# A helical minibinder for a STAS/SEC14 domain-containing protein

A phenylalanine on a loop marks one end of the site on this target, a STAS/SEC14 domain-containing protein from the bacterial candidate phyla. Beside it lies a helical surface of valines and glycine, bordered by lysine and arginine. All structures and binding changes described here were computed, with none measured at the bench.

Target sequence: MAGISFFEHKGKKILYEDYSESTPAQLPGLLAEAKKIITSRPKGSVLALVNISKTKYDRAAVAAMKDFVKDNTPYIKASAIIGMEGITEVVFKGVVAFTGRKNLVVFNDEEKAKDYLAALE

Starting binder sequence: NPRLDRIAKILADLYVYLYNYAYAFNPAIIEKFKDDLRYAKDLIREIARLQRLGDPALDAEILRLLRQLQDAVIDTAIAVGDEIDRYRRASQ

Predicted complex (target, then binder):
């Protein structure tokens, strides 16, 4: 189920951004919720686990995603992306390829993604 | 140019995706998507050409073309995804 929440993994506080199975209509609201949480944190502090499995996009959702990435980048320490598959992968990469953001790493295993985030200094 | 290289890889992935579904789409739809990919590839070529000139007066034009390229790539990917979904629903 889609949602935005913190959890703890190996002593580290990680923001879970679950966009899985989101419709294009749902995505802007979830992004706004995530932005509110992320920008309330110290700059450079947020460890994010991002699930995009079976997320669907339209032009409005893409526009919201572009703004979201721009606005939250100063707050993100690192992002681990899971669920990147099929045509969803192409859309996601098309959105982020133009942002210049470098602290995104893709995983096909949720536990490996969590371990990566928890191991960062 | 690292940004253009990343975009070119995205186009290559999209072309492979289209090729893998060629059996599912009618020929006119396949040709339309090929034309869409050619348009994006031409934008990459023109952006690279302008960047090599090193002229600051071209920065606004380069930015405009980059936005067009992003839109073209994303629109094509969404449309291909929609056609795949349509094929899957019709096959049930």
């Amino acid at each position: 189920m889609a949602g935005i929440s913190f959890f703890e993994h190996k002593g580290k506080k990680i923001l879970y951004e679950d966009y899985s199975e989101s419709t294009p209509a749902q995505l802007p609201g979830l992004l706004a919720e995530a932005k509110k949480i992320i920008t309330s944190r110290p700059k450079g502090s947020v460890l994010a686990l991002v699930n995009i499995s079976k997320t669907k996009y339209d032009r409005a959702a893409v526009a919201a995603m572009k703004d979201f990435v721009k606005d939250n980048t100063p707050y993100i320490k690192a992002s681990a992306i899971i669920g990147m598959e099929g045509i969803t992968e192409v859309v996601f990469k098309g959105v982020v390829a133009f942002t210049g953001r470098k602290n995104l790493v893709v995983f096909n295993d949720e536990e490996k993604a969590k371990d990566y985030l928890a191991a960062l200094e | 140019n690292p940004r253009l290289d990343r975009i070119a890889k995205i186009l290559a992935d999209l072309y492979v995706y289209l090729y893998n579904y060629a059996y599912a789409f009618n020929p006119a739809i396949i040709e339309k998507f090929k034309d869409d990919l050619r348009y994006a590839k031409d934008l990459i070529r023109e952006i690279a050409r302008l960047q090599r000139l090193g002229d600051p007066a071209l920065d606004a034009e380069i930015l405009r073309l980059l936005r067009q390229l992003q839109d073209a790539v994303i629109d094509t990917a969404i449309a291909v995804g929609d056609e795949i979904d349509r094929y899957r629903r019709a096959s049930q």

The 92-residue binder met the site with its first and third helices. Each trial swapped binder residues in the incumbent, the best design up to that point, and was compared with it.

## Trial 1: L to H at position 66

The binder's L66, on helix 3, only grazed target F98. With histidine there, the modelled interface was essentially unchanged, and the incumbent stayed. H66 brushed the ring just as lightly, suggesting that this marginal contact could tolerate a polar side chain of moderate size.

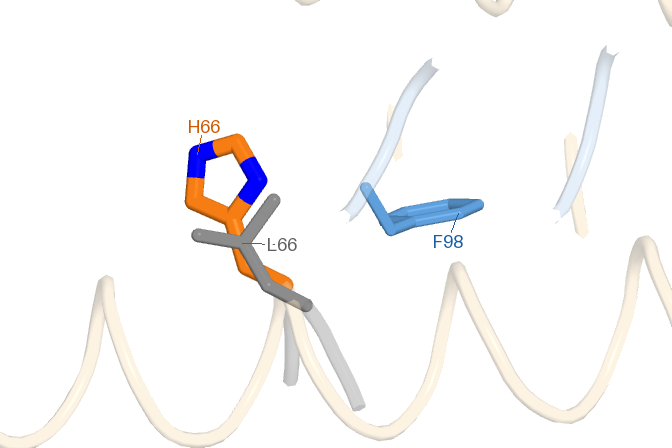
L to H at position 66 beside target F98, with the old side chain gray, the new one orange and target residues blue. The close-ups each come from a single predicted structure, whose polar contacts are dashed; the discussion ignores those that don't recur across predictions.

## Trial 2: I to Y at position 74

The binder's I74, midway along helix 3, rested on target V62, G94 and V95. Tyrosine was predicted to weaken binding and was dropped. The variant could not be placed reliably. Glycine leaves a shallow hollow among the valines, which probably suited a compact, branched side chain better than a long one.

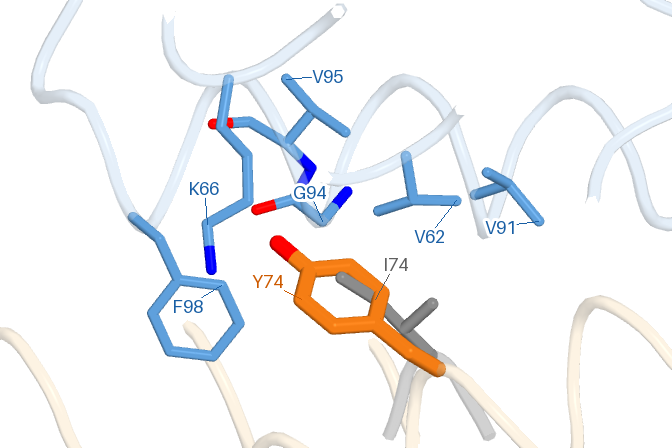
I to Y at position 74, with target V62, G94 and V95.

## Trial 3: R to Y at position 67 and D to Q at position 75

On binder helix 3, R67 had no lasting target contact, while D75 formed a salt bridge with target R59. The modelled interface improved, and both swaps entered the incumbent.

Y67 lay against target F98, as did binder R3. Q75 still touched target R59 without the charge pairing, and binder D71 lost its bridge to target K66. Aromatic packing was a plausible source of the gain, though this trial could not separate the swaps.

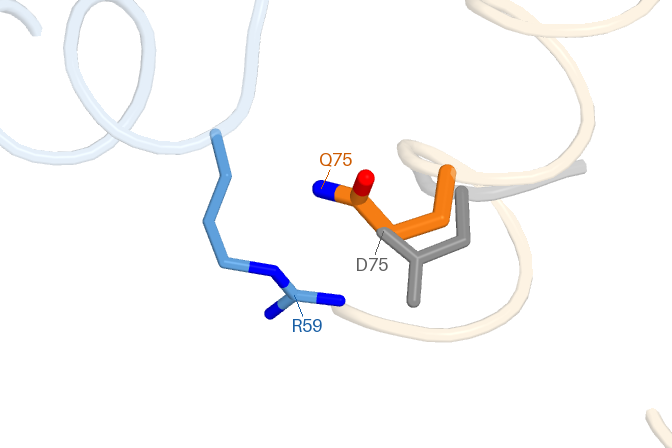
D to Q at position 75, with target R59.

## Trial 4: L to V at position 66 and I to M at position 74

Binder L66 now sat against target F98, and I74 still covered target V62, G94 and V95. Together the swaps were predicted to weaken binding greatly, and neither was kept. No dependable pose emerged. Valine shortens one side chain and methionine makes the other longer and more flexible, so either could have spoiled the fit.

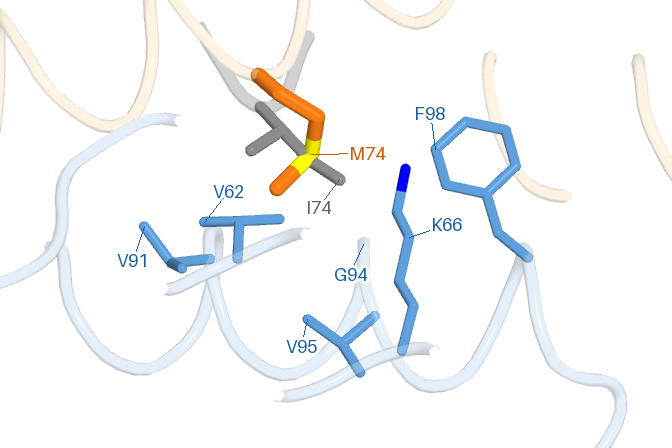
I to M at position 74, with target V62, G94 and V95.

## Trial 5: A to E at position 77

The small A77 of binder helix 3 nestled against target I87 and V90. With glutamate, the modelled interface deteriorated sharply, so alanine remained. The pose was uncertain, but a larger, charged side chain would probably be both crowded and deprived of water on this nonpolar patch.

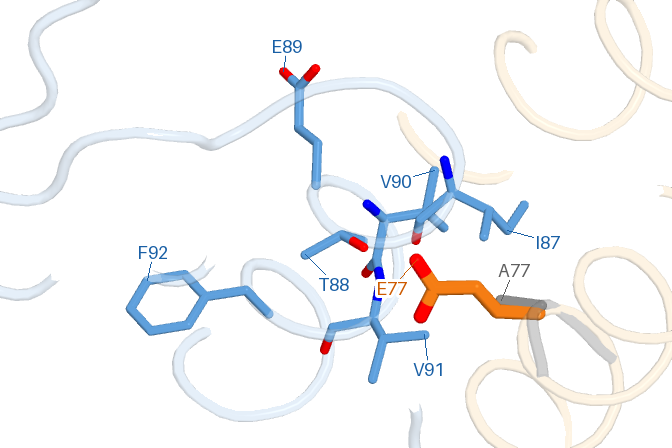
A to E at position 77, laid onto the earlier design's pose, with target I87 and V90.

## Trial 6: L to W at position 66

Binder L66 shared target F98 with R3 and Y67. Tryptophan brought a large predicted weakening of binding and was discarded.

W66 reached the ring, as did binder L69 and V73, but R3 and Y67 lost it, and binder R6 lost its hydrogen bond to the backbone of target A97. Unlike the smaller histidine, the bulky indole apparently rearranged this end of the interface.

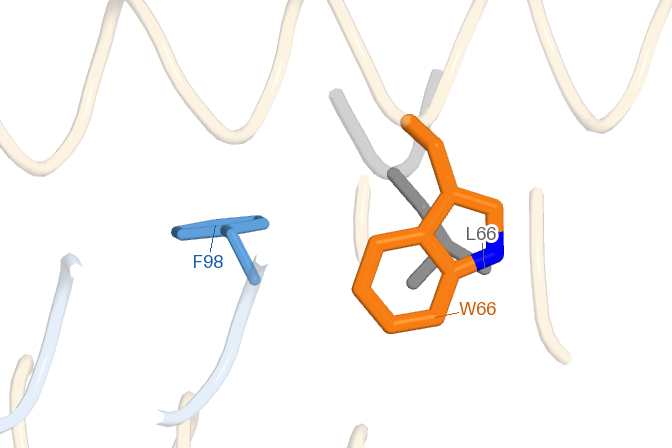
L to W at position 66, with target F98.

## Trial 7: R to F at position 6 and I to F at position 78

R6, on binder helix 1, touched target A97 and hydrogen-bonded to its backbone. I78, on helix 3, leaned on target Y57 and D58. The modelled interface deteriorated severely, and the pair was rejected. With no trustworthy pose, a lost hydrogen bond at 6 and crowding at 78 both remained possible causes.

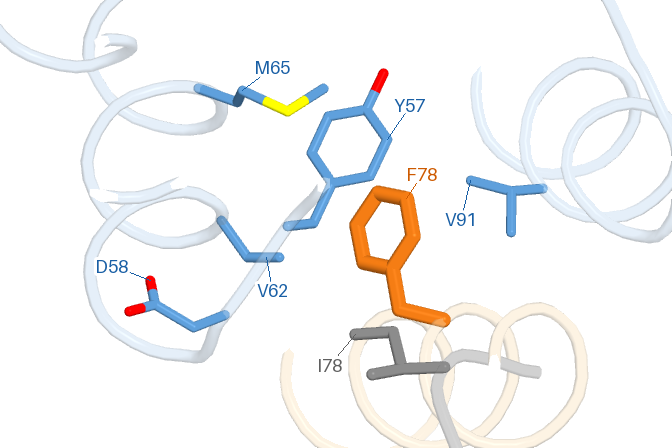
I to F at position 78, with target Y57, D58 and V91.

## Trial 8: Y to V at position 17 and A to S at position 77

Y17, on binder helix 1, spanned target G86, I87 and V90 and hydrogen-bonded to the G86 backbone. Binder A77 met the same I87 and V90. Predicted binding weakened steeply, leaving the incumbent in place.

The variant's position on the target was unresolved. Valine lacks tyrosine's reach and hydroxyl, while serine brings polarity to a greasy surface, and either might have been responsible.

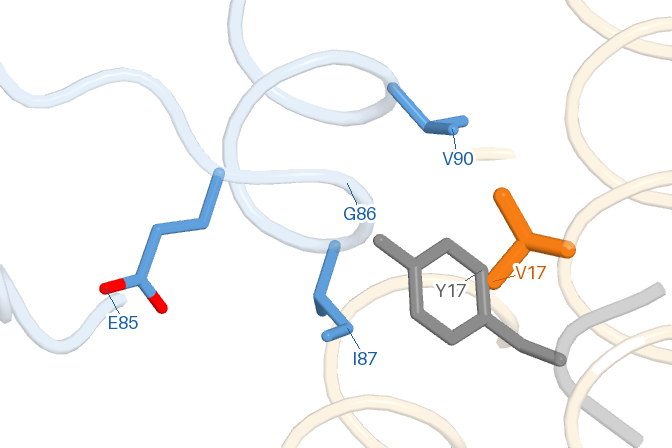
Y to V at position 17, with target G86, I87 and V90.

## Trial 9: Q to D at position 70

Q70, on binder helix 3, hydrogen-bonded to target K66 and the backbone of G94 and V95, and also touched F98. Aspartate was predicted to weaken binding and was not retained.

D70 formed a salt bridge with target K66 and still met F98, but the backbone bonds vanished, as did binder L66's contact with F98. A carboxylate cannot donate hydrogen bonds to backbone carbonyls as an amide can, which probably outweighed the new charge pair.

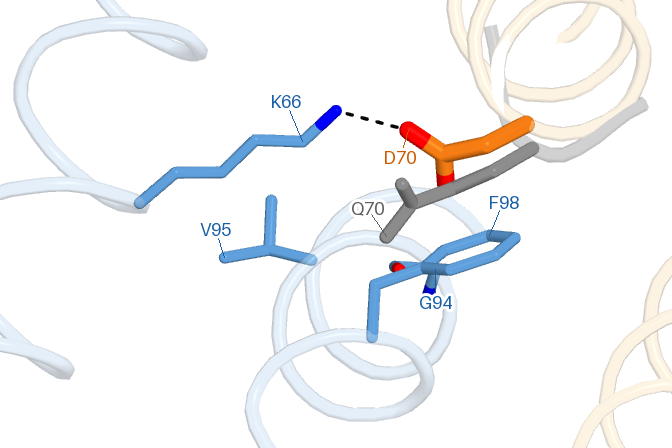
Q to D at position 70, with target K66, G94, V95 and F98.

## Trial 10: L to E at position 63

L63, on binder helix 3, made no consistent contact with the target. Glutamate improved the modelled interface and was carried forward. E63 also stayed clear of the target, so the contacts did not explain the gain.

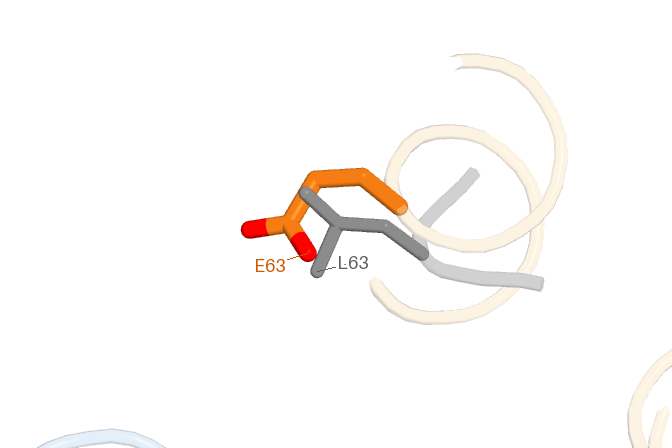
L to E at position 63, with no target residue near enough to be drawn.

## Trial 11: I to T at position 10 and Q to D at position 75

I10, on binder helix 1, lay against target K93, and Q75 against target R59. Predicted binding held about level, and neither swap was adopted.

T10 touched target V90 and K93, while D75 paired with R59. Binder D13 gained a salt bridge to target K93, binder D71 switched from target R59 to K66, and binder Y17 moved its hydrogen bond from target G86 to I87. These gains and losses may have cancelled.

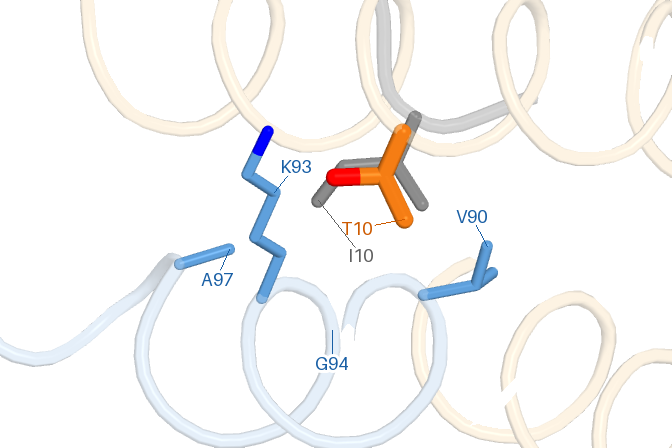
I to T at position 10, with target V90 and K93.

## Trial 12: F to Y at position 33

F33 belonged to binder helix 2 and had no regular partner on the target. Adding a hydroxyl was predicted to strengthen binding, and the variant became the incumbent.

Y33 found no partner either. Binder L14 and Y17 even lost touch with target V90, and Y17 lost its bond to target G86. Any benefit was presumably indirect, perhaps through packing within the binder.

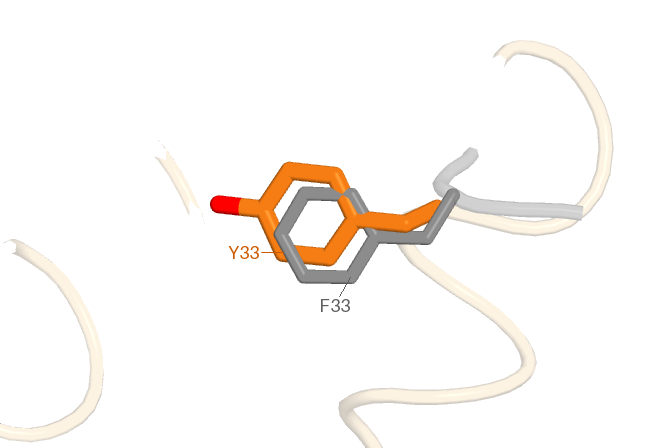
F to Y at position 33, with no target residue near enough to be drawn.

## Trial 13: R to I at position 6 and I to M at position 78

Binder R6 held its backbone bond to target A97, and I78 touched target Y57, D58 and V91. The modelled interface deteriorated, so both swaps were set aside.

I6 still met A97, but its side chain could not hydrogen-bond. M78 added target V62 to its contacts, and binder Q75 gained a hydrogen bond to target R59. Which swap carried the cost was unclear from this pair.

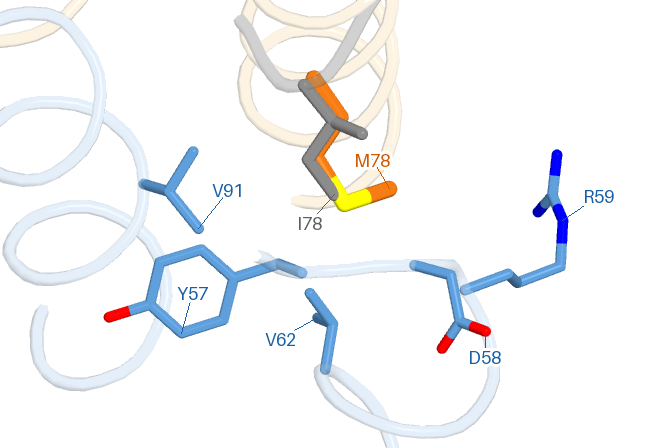
I to M at position 78, with target Y57, D58, V62 and V91.

## Trial 14: Q to N at position 70 and I to M at position 74

Binder Q70 linked target K66, F98 and the G94 backbone, while I74 occupied the neighbouring hollow. The pair was predicted to weaken binding drastically and went no further.

The shorter N70 kept K66 and F98 but missed the backbone, and M74 traded target V95 for V91. Binder L66 left target F98, and binder D85 lost its salt bridge to target K56. The central fit seemed disturbed, though neither swap could be singled out.

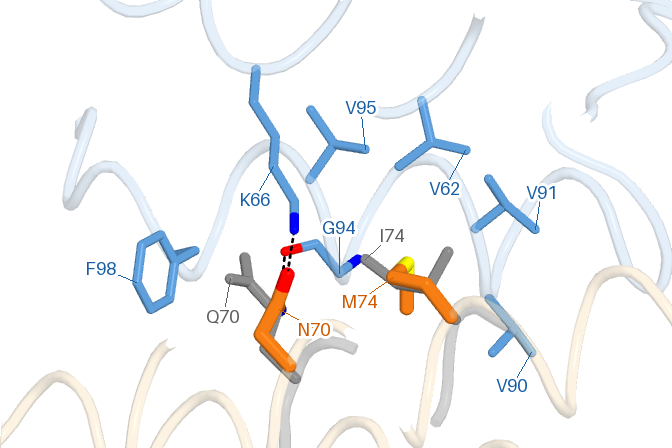
Q to N at position 70 and I to M at position 74, with target V62, K66, G94 and F98.

## Trial 15: Q to D at position 75

Binder Q75 rested against target R59. Restoring aspartate alone made no appreciable difference to the modelled interface, and glutamine stayed.

D75 bridged to R59, while binder D71 moved from target R59 to K66. Exposed salt bridges compete with water and often add little. The tie also suggested that Y67 had supplied the gain in trial 3, although the binder had changed since.

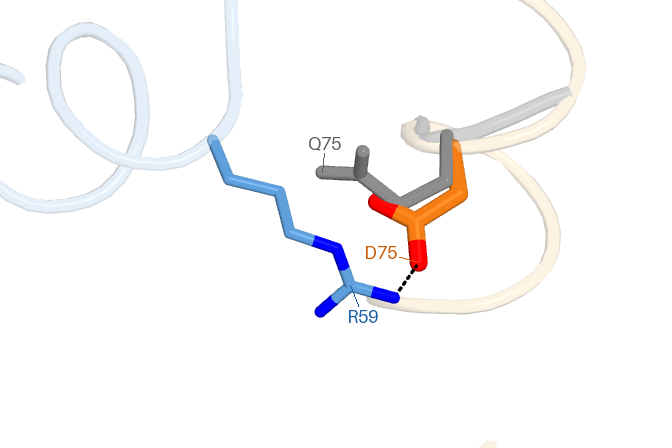
Q to D at position 75, with target R59.

## Trial 16: I to M at position 78

Binder I78 adjoined target Y57, D58 and V91. Methionine alone was predicted to weaken binding, and isoleucine was retained.

M78 again reached target V62 and binder Q75 again bonded to target R59, but binder Q70 lost its bond to target K66. A compact side chain apparently fitted better than one with greater reach. This swap could have accounted for the decline in trial 13.

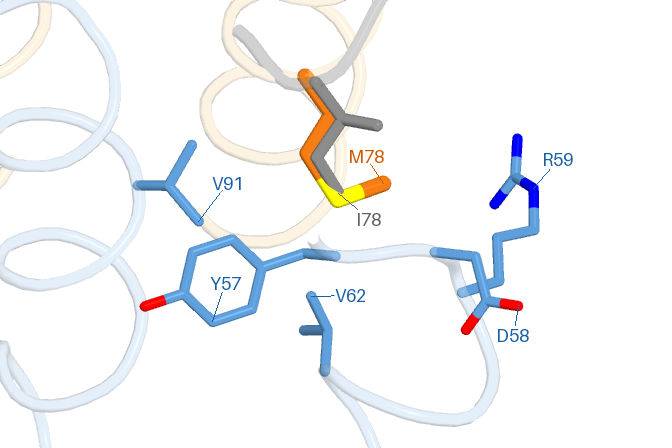
I to M at position 78, with target Y57, D58, V62 and V91.

## Trial 17: Q to E at position 70

Binder Q70 lay on target F98, its amide bonded to target K66 and the G94 backbone. With glutamate, the modelled interface deteriorated dramatically, and the incumbent stood.

No convincing pose was found. Because glutamate nearly matches glutamine in shape, the likely cause was chemical: as with aspartate, a hydrogen-bond donor had given way to a charge.

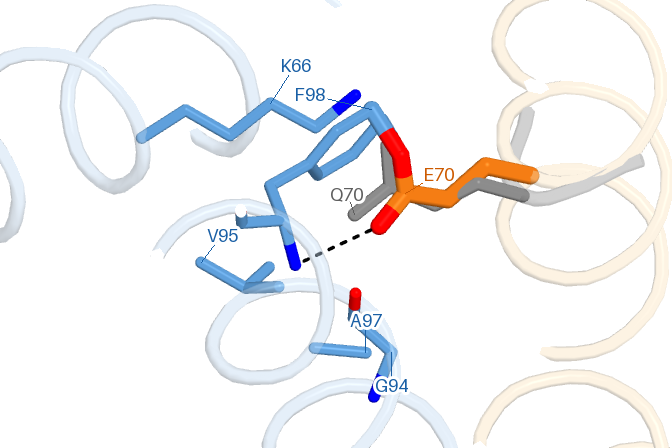
Q to E at position 70, with target K66, G94 and F98.

## Trial 18: Y to R at position 87

The binder's Y87, near the end of helix 3, had no persistent target contact. Arginine was predicted to strengthen binding greatly and was kept.

R87 also stood apart from the target, but helix 1 made different contacts. Binder I10 and L11 settled on target A97 and binder L14 regained V90, while binder R3, I10 and Y17 left target F98, K93 and I87, respectively. This reseating may have helped, though its cause was not evident.

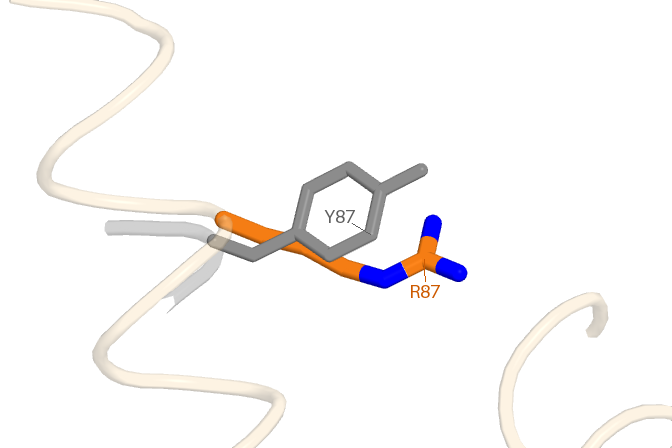
Y to R at position 87, with no target residue near enough to be drawn.

## The final design

The design from trial 18 was the best overall, with a confidently modelled interface much improved over the start. It carried F to Y at position 33, L to E at 63, R to Y at 67, D to Q at 75 and Y to R at 87.

Final binder sequence: NPRLDRIAKILADLYVYLYNYAYAFNPAIIEKYKDDLRYAKDLIREIARLQRLGDPALDAEIERLLYQLQDAVIQTAIAVGDEIDRRRRASQ

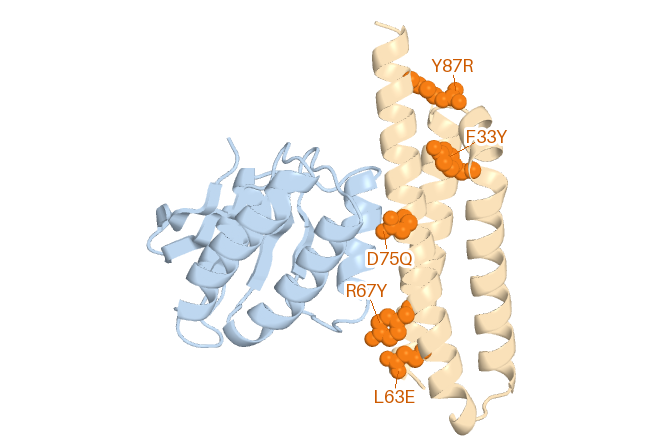
The final complex, with the target pale blue, the binder pale orange and side chains that differ from the start as orange spheres.

## What the target wants from a binder

The predictions favor a closely fitted third helix. Its key residue is glutamine at 70, whose amide reaches both target K66 and the G94 backbone. They also favor isoleucine at 74 over target V62, G94 and V95, alanine at 77 against target I87 and V90, and isoleucine at 78 by target Y57 and D58.

Around target F98, they favor a moderately sized side chain at 66 and probably tyrosine at 67. Helix 1 completes the modelled interface with nonpolar residues at 7, 10, 11 and 14, and with Y17 and Y21 near target G86, though none was tested alone. Facing target R59, position 75 accepts glutamine or aspartate. Away from the target, binder Y33, E63 and R87 are favored for reasons the contacts leave open.

The predictions argue against acids at 70 or 77, longer side chains at 74 or 78, and tryptophan at 66. Extra contacts and salt bridges offer little predicted benefit when they come at the expense of the central fit.